Scientist: The target is an ASCH domain-containing protein from Actinomycetota: MLELGLPGSHRARLNALVMAQQKTATAGLWDEYLEEGELVEEVGEHLYLVNDLGEPIGEIEVTRVDIRKFKDVDLEFALAEGESFEDIEHWRKEHRAFWSANAEPEMQSAGHEGWRITNESLVVCVWFRLVKRNS

The starting binder is a nanobody: EVQLVESGGGLVQPGGSLRLSCTASGMITDDNVMGWYRQAPGNQRELAATITTAGFTFYADSVKGRFTISRDKNTVYLQMNSLKPEDTAVYYCHLLLLLDDGESDLYWGQGTQVTVSS

The predicted pose of the binder on its target:
């Protein structure tokens, strides 16, 4: 299953972008994969896109996976995220703010005192295409 | 060509200890993450521990306090103490290489069996 963003209006907006085929990539933190015990997605893997109730609204297929340092995420990926990032610095500013507010508290509560997003943080860049809509 | 060679698995009684090792050979960049994942029968592969070349470590909650990861250059070790039957699994060496061009490569070892049985 694929859960985008924060529950509520944020997830609904990101889901709508995927359903419109405007969003074709998503970013995760390598350290969150480790904390949650999850493997990185593989090319060809199918995932259900879900709403806040866990209900599938569509299906995506993973088309490419890159793991890069935060400072090395490029404009191609930022554009594929479909959220109208103007340039890579806009992407970095928004993601630094997002992960500082959300990932840092979660990592610290999981016992990783002092954990913070940095330029050296590893980002899992997952590219995908929509293959099915559940109407 | 990058290769991972694991050793140190085996059969041990509950409460016992084992030490796993894995050596990465080939063109290994200085910027990498090595670690151990494990897979019990019928389960998904899961993280046990990771370590960077700078010595930064991460442990799954299920092994914290009992397992210790360490490394010497391109050899990673997993010291497993106070072993429980639940630790029975195939343990896979894992390497994430960060390349100079900003790309990365992932490698897996063939796995080494650890069996904890009374």
């Amino acid at each position: 299953m694929l859960e985008l963003g924060l529950p509520g209006s944020h997830r609904a907006r990101l889901n709508a972008l995927v359903m419109a085929q405007q969003k074709t990539a998503t970013a995760g933190l390598w350290d969150e994969y480790l904390e949650e015990g999850e493997l990185v997605e593989e090319v060809g893997e199918h995932l259900y896109l879900v709403n806040d109730l866990g209900e599938p609204i569509g299906e995506i297929e993973v088309t490419r996976v890159d793991i890069r340092k935060f400072k090395d995420v490029d404009l191609e990926f930022a554009l594929a995220e479909g959220e109208s990032f103007e340039d890579i610095e806009h992407w970095r500013k928004e993601h630094r703010a997002f992960w500082s507010a959300n990932a840092e508290p979660e990592m610290q509560s999981a016992g990783h005192e002092g954990w913070r997003i940095t330029n050296e943080s590893l980002v899992v860049c997952v590219w995908f295409r929509l293959v099915k809509r559940n109407s | 060509e990058v290769q991972l060679v694991e050793s140190g698995g085996g059969l041990v009684q509950p409460g016992g200890s084992l030490r796993l090792s894995c050596t990465a050979s080939g063109m290994i960049t200085d910027d990498n993450v090595m670690g151990w994942y494990r897979q019990a029968p019928g389960n998904q592969r899961e993280l046990a521990a990771t370590i960077t070349t700078a010595g930064f470590t991460f442990y799954a909650d299920s092994v914290k306090g009992r397992f210790t990861i360490s490394r010497d250059k391109n050899t990673v070790y997993l010291q497993m103490n106070s072993l429980k039957p639940e630790d029975t699994a195939v343990y896979y060496c894992h390497l994430l290489l960060l390349l100079d061009d900003g790309e990365s490569d992932l490698y897996w070892g063939q796995g080494t069996q650890v069996t904890v049985s009374s």

Where do they meet?

Colleague: The site centres on target Trp30, Leu34, Ile67 and Leu122, a hydrophobic patch spanning helix and strands. Target Arg68 and Lys69 lie to one side, and a loop from His112 to Trp115 to another. The binder's CDR3 covers Trp30 and the Ile67 strand, CDR2 and the framework meet Leu34, and CDR1 reaches Lys69. Numbering is sequential along each chain, not an antibody scheme. All structures and outcomes here are computed predictions, not measurements.

Scientist: What does p.Phe58Gln, in CDR2, do?

Colleague: Predicted affinity falls sharply. Binder Phe58 rests against target Leu34, Glu35 and His112, whereas the glutamine design has no reliable placement. A flexible, polar amide probably cannot replace the broad ring between helix and loop.

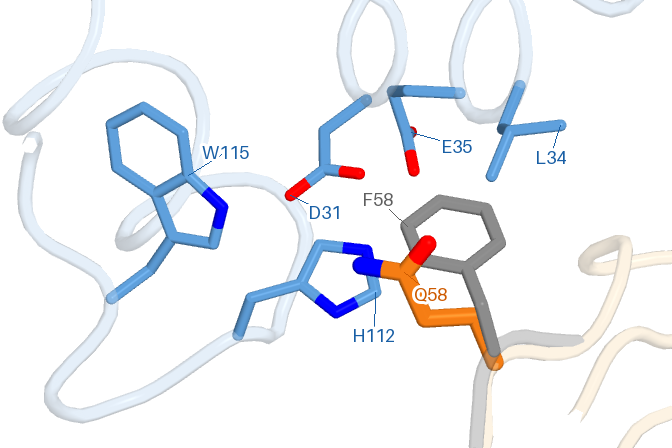
The mutation p.Phe58Gln is overlaid on the earlier pose, with the old side chain gray, the new one orange, and target Asp31, Leu34, Glu35, His112 and Trp115 blue. The close-ups each come from a single predicted structure, whose polar contacts are dashed; only those that persist from model to model count as bonds in the text.

Scientist: And p.Phe58Asp?

Colleague: It is also far inferior by the score, again without a trustworthy pose. Aspartate removes the ring and would bring negative charge near target Glu35. Since neutral glutamine fares badly too, lost packing is the likelier shared cause.

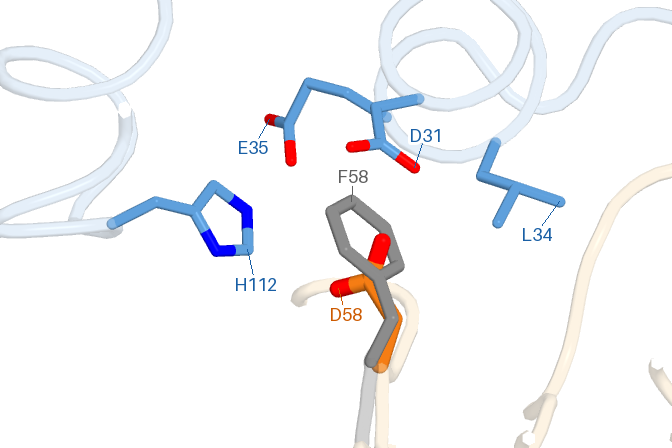
The mutation p.Phe58Asp is shown with target Asp31, Leu34, Glu35 and His112.

Scientist: How about p.Gly102Trp + p.Glu103Tyr, in CDR3?

Colleague: That design comes out behind in the prediction. Binder Trp102 keeps glycine's backbone hydrogen bond to target Arg68 and adds packing there, while binder Leu98 gains contact with target Ile67. Tyr103 sheds glutamate's repulsion with target Asp66, but also its salt bridge to Arg68. That loss may outweigh the gains, though the mutations are not separated.

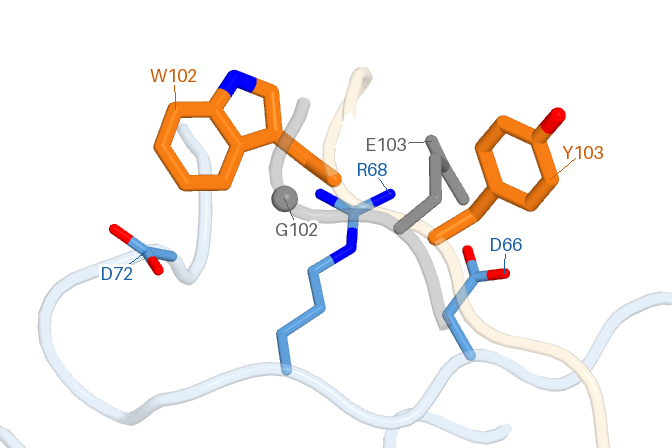
The pair p.Gly102Trp + p.Glu103Tyr appears with target Asp66, Arg68 and Asp72.

Scientist: What happens with p.Phe56Tyr, in CDR2?

Colleague: Predicted affinity rises, and this design replaces the start as the baseline. Phenylalanine has no lasting contact, while tyrosine hydrogen-bonds to target His112. The added hydroxyl seems to give the ring a polar attachment to the target loop.

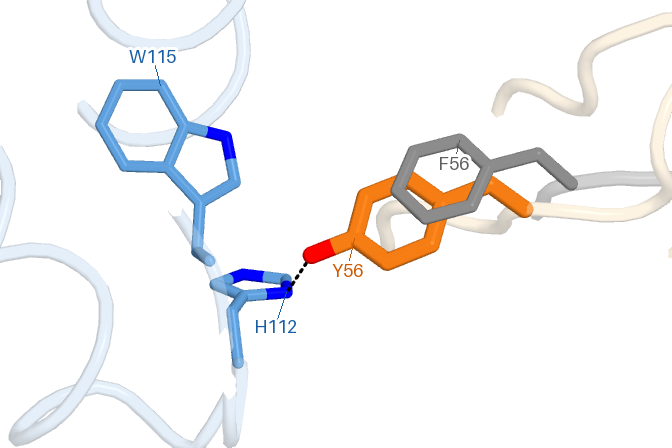
The mutation p.Phe56Tyr is shown with target His112 and Trp115.

Scientist: And p.Val33Asn + p.Asp101Asn, in CDR1 and CDR3?

Colleague: The pair is superior by the score and joins the baseline. Binder residue 33 only grazes target Trp30 and Leu122 either way, and residue 101 loses a faint contact with target Arg68. Elsewhere, binder Tyr56 gains a hydrogen bond to the backbone of target Trp115, while binder Glu103 loses both its Arg68 salt bridge and its closeness to Asp66. The benefit may be indirect, and this comparison cannot assign it to either mutation.

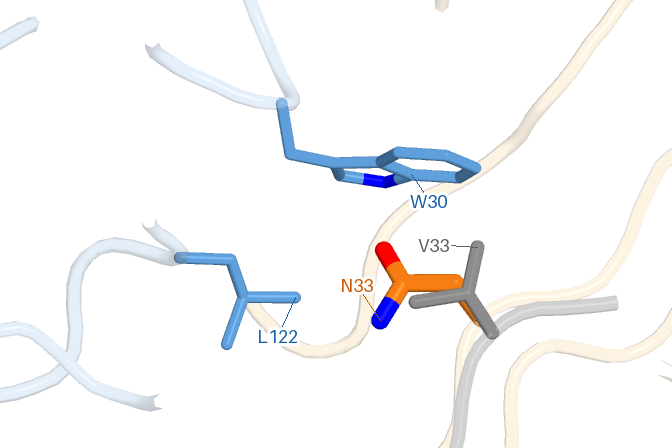
The mutation p.Val33Asn appears with target Trp30 and Leu122.

Scientist: What about p.Asp100Pro, in CDR3?

Colleague: It is predicted to be tolerated, with no real change, so the baseline stays. Neither residue holds a contact with the target, and the loop apparently accommodates proline's restricted backbone.

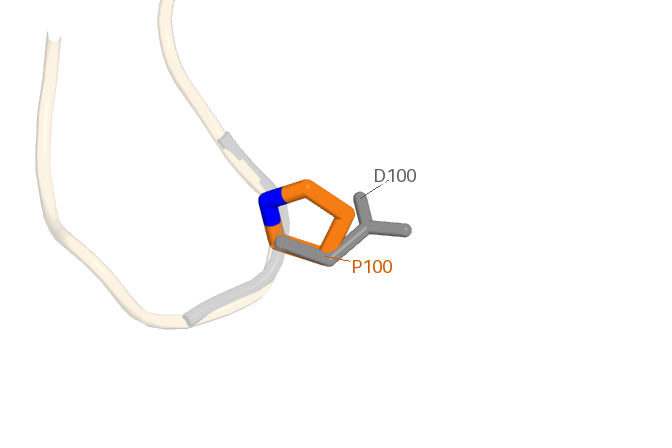
The mutation p.Asp100Pro has no target residue near enough to draw.

Scientist: How does p.Thr57Ala + p.Leu96Arg fare, in CDR2 and CDR3?

Colleague: It comes out far behind in the prediction. In the baseline, binder Thr57 just brushes target His112, while Leu96 sits against target Trp30 and Ile67. The new design cannot be placed with confidence. A charge forced into that hydrophobic patch is the likelier culprit, but the alanine could contribute.

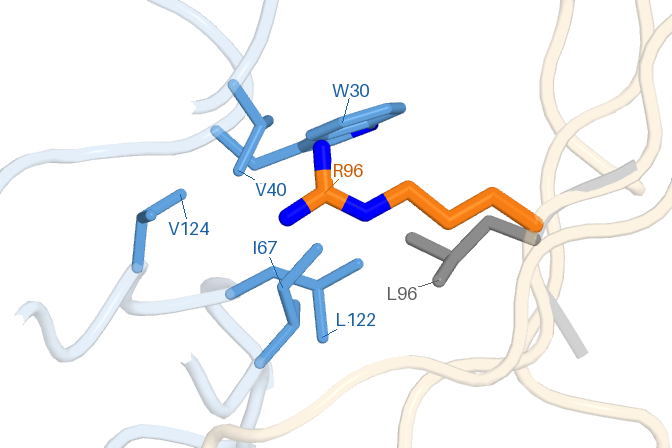
The mutation p.Leu96Arg is overlaid on the earlier pose with target Trp30, Val40, Ile67, Leu122 and Val124.

Scientist: And p.Leu106Gln, further along CDR3?

Colleague: It is predicted to be advantageous and is carried forward. Binder Leu106 lies against target Trp30 and Ile67 in the starting design, but by this baseline it only skims Ile67, as does glutamine. Binder Tyr56 gains a hydrogen bond to the backbone of target Gly114. A polar residue may suit this now peripheral position, though local contacts do not explain the gain.

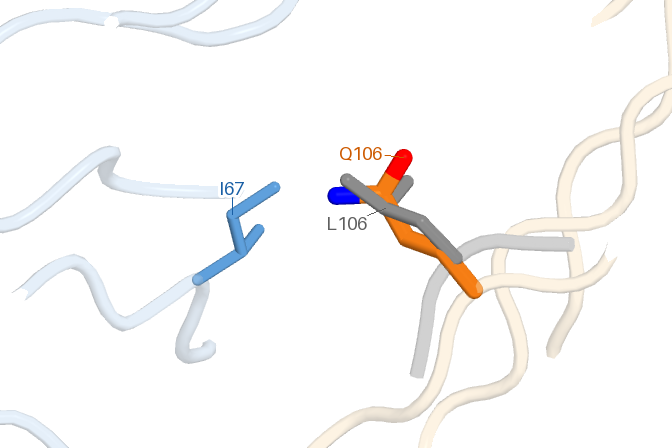
The mutation p.Leu106Gln is shown with target Ile67.

Scientist: What of its neighbour, p.Asp105Glu?

Colleague: Predicted affinity is essentially level, and the baseline keeps aspartate. Neither acid engages the target steadily, so extra length with the same charge probably matters little.

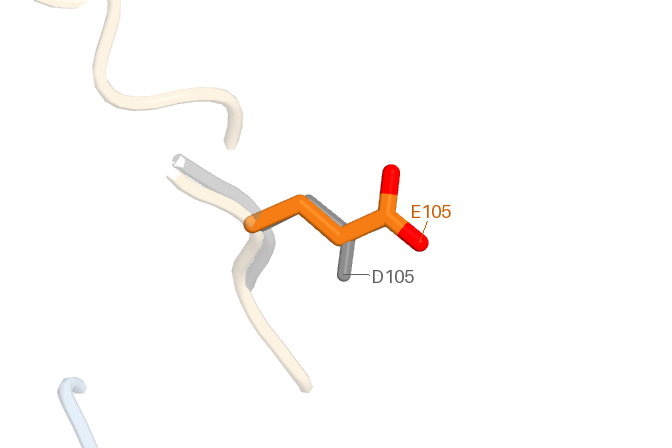
The mutation p.Asp105Glu is shown with no target residue in drawing range.

Scientist: What does p.Asn33Asp + p.Tyr56Arg give?

Colleague: It comes out about even in the prediction and is not adopted. Binder Asp33 turns a glancing contact into a hydrogen bond with target Trp30. Arg56 lies against target His112 and Trp115 as tyrosine does, but lacks its bonds to the Gly114 and Trp115 backbone. A gain and a loss may cancel.

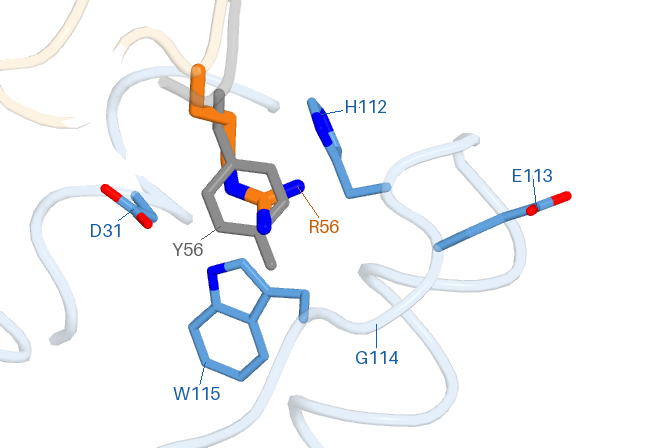
The mutation p.Tyr56Arg appears with target Asp31, His112, Glu113, Gly114 and Trp115.

Scientist: How about p.Leu96Phe?

Colleague: Predicted affinity falls steeply. The ring keeps leucine's contacts with target Trp30 and Ile67 and also reaches Leu122. However, binder Leu98 loses its own contact with Leu122, and binder Tyr56 loses its bonds to the target backbone. The extra bulk seems to disturb the fit well beyond its own pocket.

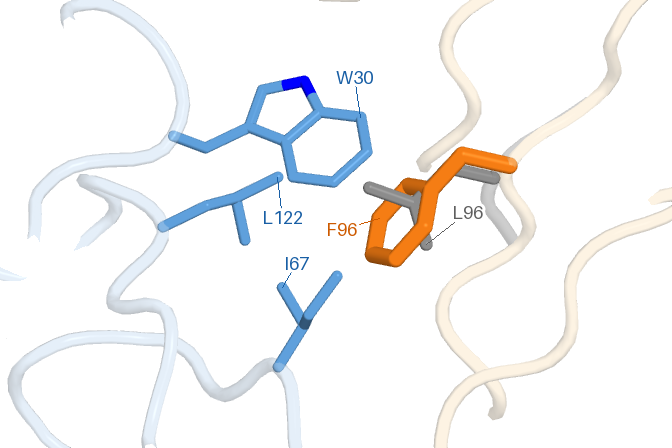
The mutation p.Leu96Phe is shown with target Trp30, Ile67 and Leu122.

Scientist: And p.Leu96Glu?

Colleague: It is predicted to be severely damaging. Glutamate touches and hydrogen-bonds to target Trp30 but gives up Ile67, and the binder shifts. Binder Asp31 trades its salt bridge with target Lys69 for contact with Leu122, binder Leu47 moves from target Leu34 to Gly37, and binder Asn33 meets Leu34. One hydrogen bond probably cannot repay the cost of burying a charge.

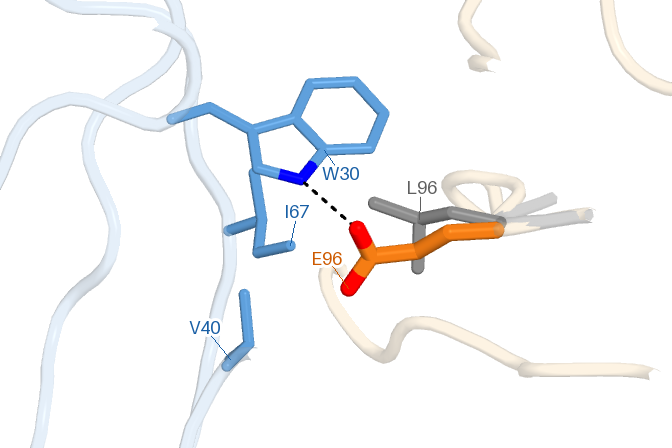
The mutation p.Leu96Glu appears with target Trp30, Val40 and Ile67, the old binder overlaid on the new pose.

Scientist: What if p.Asn33Val restores the original CDR1 residue?

Colleague: That design is inferior by the score. Both residues merely graze target Trp30 and Leu122. With valine, though, binder Tyr56 loses its packing against target His112 and its backbone bonds, and binder Asp61 nears the like-charged target Glu35, although binder Glu103 regains its Arg68 salt bridge. This isolates a benefit of Asn33 in the present baseline, perhaps through how CDR2 is seated.

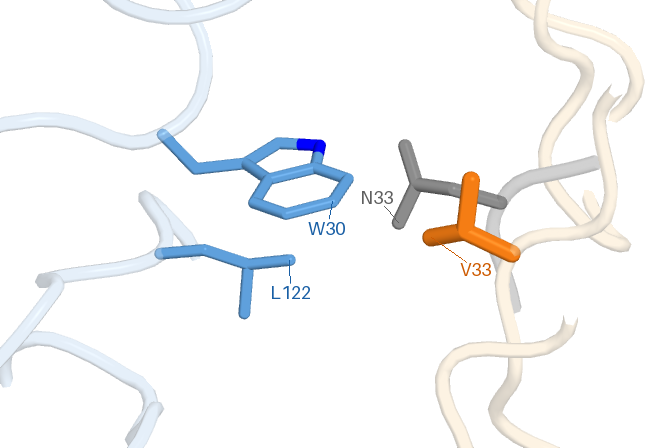
The mutation p.Asn33Val is shown with target Trp30 and Leu122.

Scientist: And p.Tyr56Ser + p.Ser104Lys, in CDR2 and CDR3?

Colleague: Predicted affinity falls a long way. Binder Ser56 loses tyrosine's hold on the target loop, presumably being too short. Lys104 touches target Val65 in place of serine's hydrogen bond to the Ile67 backbone. Separate attachments go at once, so their shares of the damage are unknown.

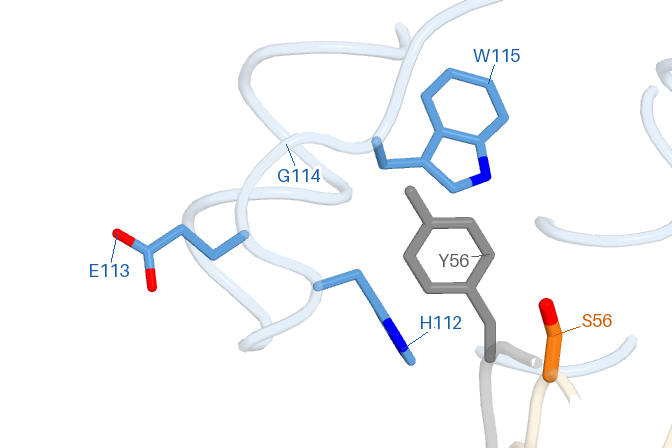
The mutation p.Tyr56Ser appears with target His112, Glu113, Gly114 and Trp115.

Scientist: What about p.Gly102Val?

Colleague: It comes out behind in the prediction. Glycine's backbone hydrogen bond to target Arg68 gives way to a slight touch. Tryptophan keeps that bond in the earlier pair, so size alone is an unlikely cause. Valine's branching next to the backbone may disfavor the required loop shape.

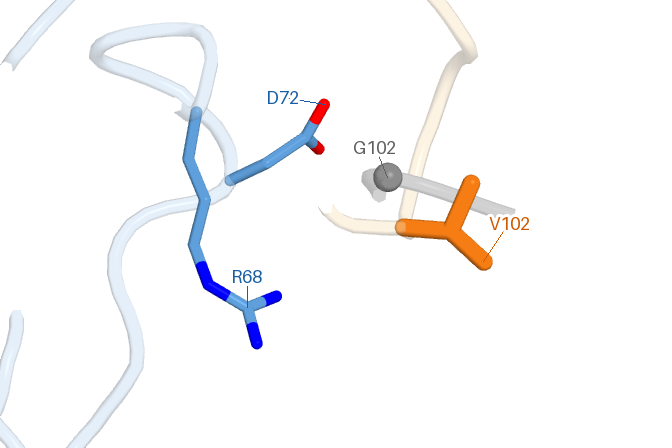
The mutation p.Gly102Val is shown with target Arg68 and Asp72.

Scientist: How does p.Ser104Trp do?

Colleague: It is predicted to be damaging. Tryptophan bonds to the target Ile67 backbone through its own backbone, and spreads over Ile67, Arg68, Lys69 and Leu122. Meanwhile binder Leu96 loses target Ile67, and binder Tyr56 loses its bond to target Gly114. The new packing seems to come at the expense of better existing contacts.

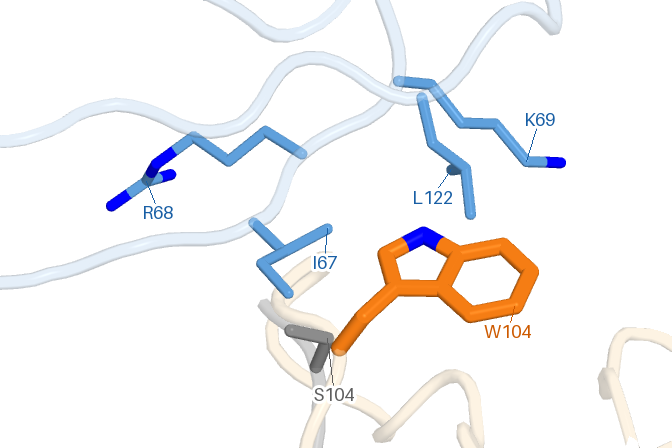
The mutation p.Ser104Trp appears with target Ile67, Arg68, Lys69 and Leu122.

Scientist: And p.Tyr56Lys + p.Leu96Tyr?

Colleague: The pair is far inferior by the score. Binder Lys56 forms a salt bridge with target Asp31 but abandons tyrosine's loop contacts. Tyr96 keeps target Trp30 and Ile67 and adds Val40, while binder Leu47 and Trp108 gain contacts with target Gly37 and Leu39, respectively. Releasing the loop, crowding the centre, or both could be responsible.

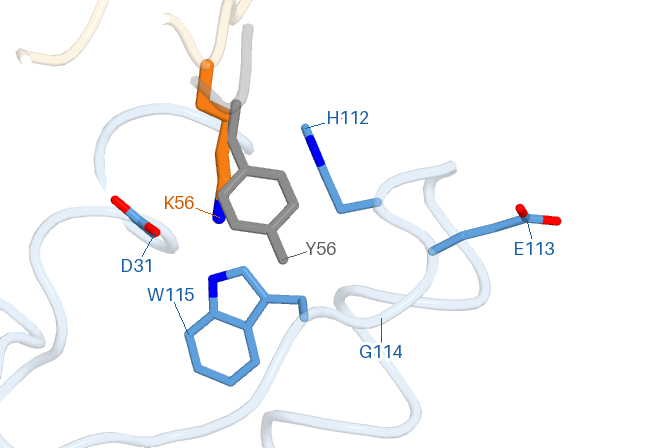
The mutation p.Tyr56Lys is shown with target Asp31, His112, Glu113, Gly114 and Trp115.

Scientist: What does p.Asn33Tyr do?

Colleague: Predicted affinity falls heavily. Where asparagine hardly meets the target, tyrosine presses against target Trp30, Leu34 and Leu122 and hydrogen-bonds to target Asp31. Yet binder Tyr56 loses its bonds to the target Gly114 and Trp115 backbone, suggesting that the larger residue pushes CDR2 out of position.

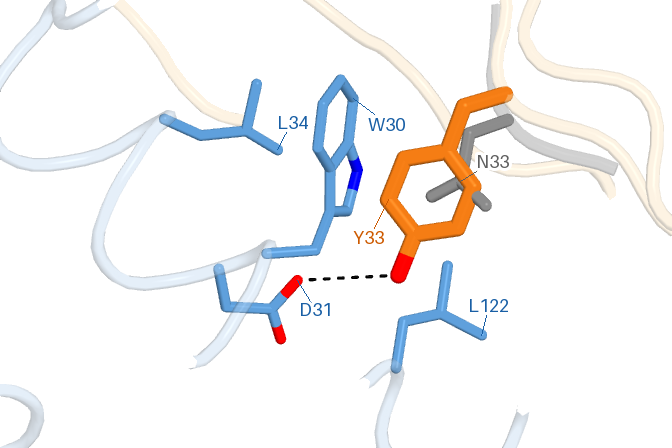
The mutation p.Asn33Tyr appears with target Trp30, Asp31, Leu34 and Leu122.

Scientist: Which design is best overall?

Colleague: The baseline carrying p.Val33Asn + p.Phe56Tyr + p.Asp101Asn + p.Leu106Gln comes out far ahead of the start in the prediction, with a confidently modelled interface. Its sequence is: EVQLVESGGGLVQPGGSLRLSCTASGMITDDNNMGWYRQAPGNQRELAATITTAGYTFYADSVKGRFTISRDKNTVYLQMNSLKPEDTAVYYCHLLLLLDNGESDQYWGQGTQVTVSS

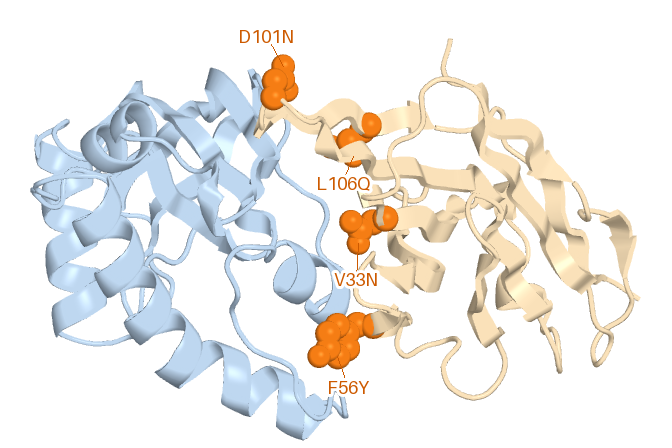
The whole final complex shows the target pale blue, the binder pale orange, and side chains that differ from the start as orange spheres.

Scientist: So what does this target want from a binder?

Colleague: The predictions favor a closely fitted hydrophobic centre. That means binder Leu96 against target Trp30 and Ile67, flanked by binder His94 and Leu98, and an aromatic Phe58 against target Leu34, Met107 and His112. Binder Tyr37, Gln44, Leu47 and Thr50 add support at target Leu39 and Leu34.

Around that centre, they favor polar attachments. Binder Tyr56 both packs against the target loop and bonds to its backbone, the small Gly102 and Ser104 bond to the target strand, and binder Asp31 pairs with target Lys69. A compact polar residue suits binder position 33 and glutamine suits 106, while 100 and 105 tolerate the mutations tried.

They disfavor glutamine or aspartate at binder position 58, charge or aromatic bulk at 96, valine at 33 or 102, and large rings at 33 or 104. Extra local contacts repeatedly accompany lower predicted affinity when established ones are lost, so a mutation is best judged across the whole interface.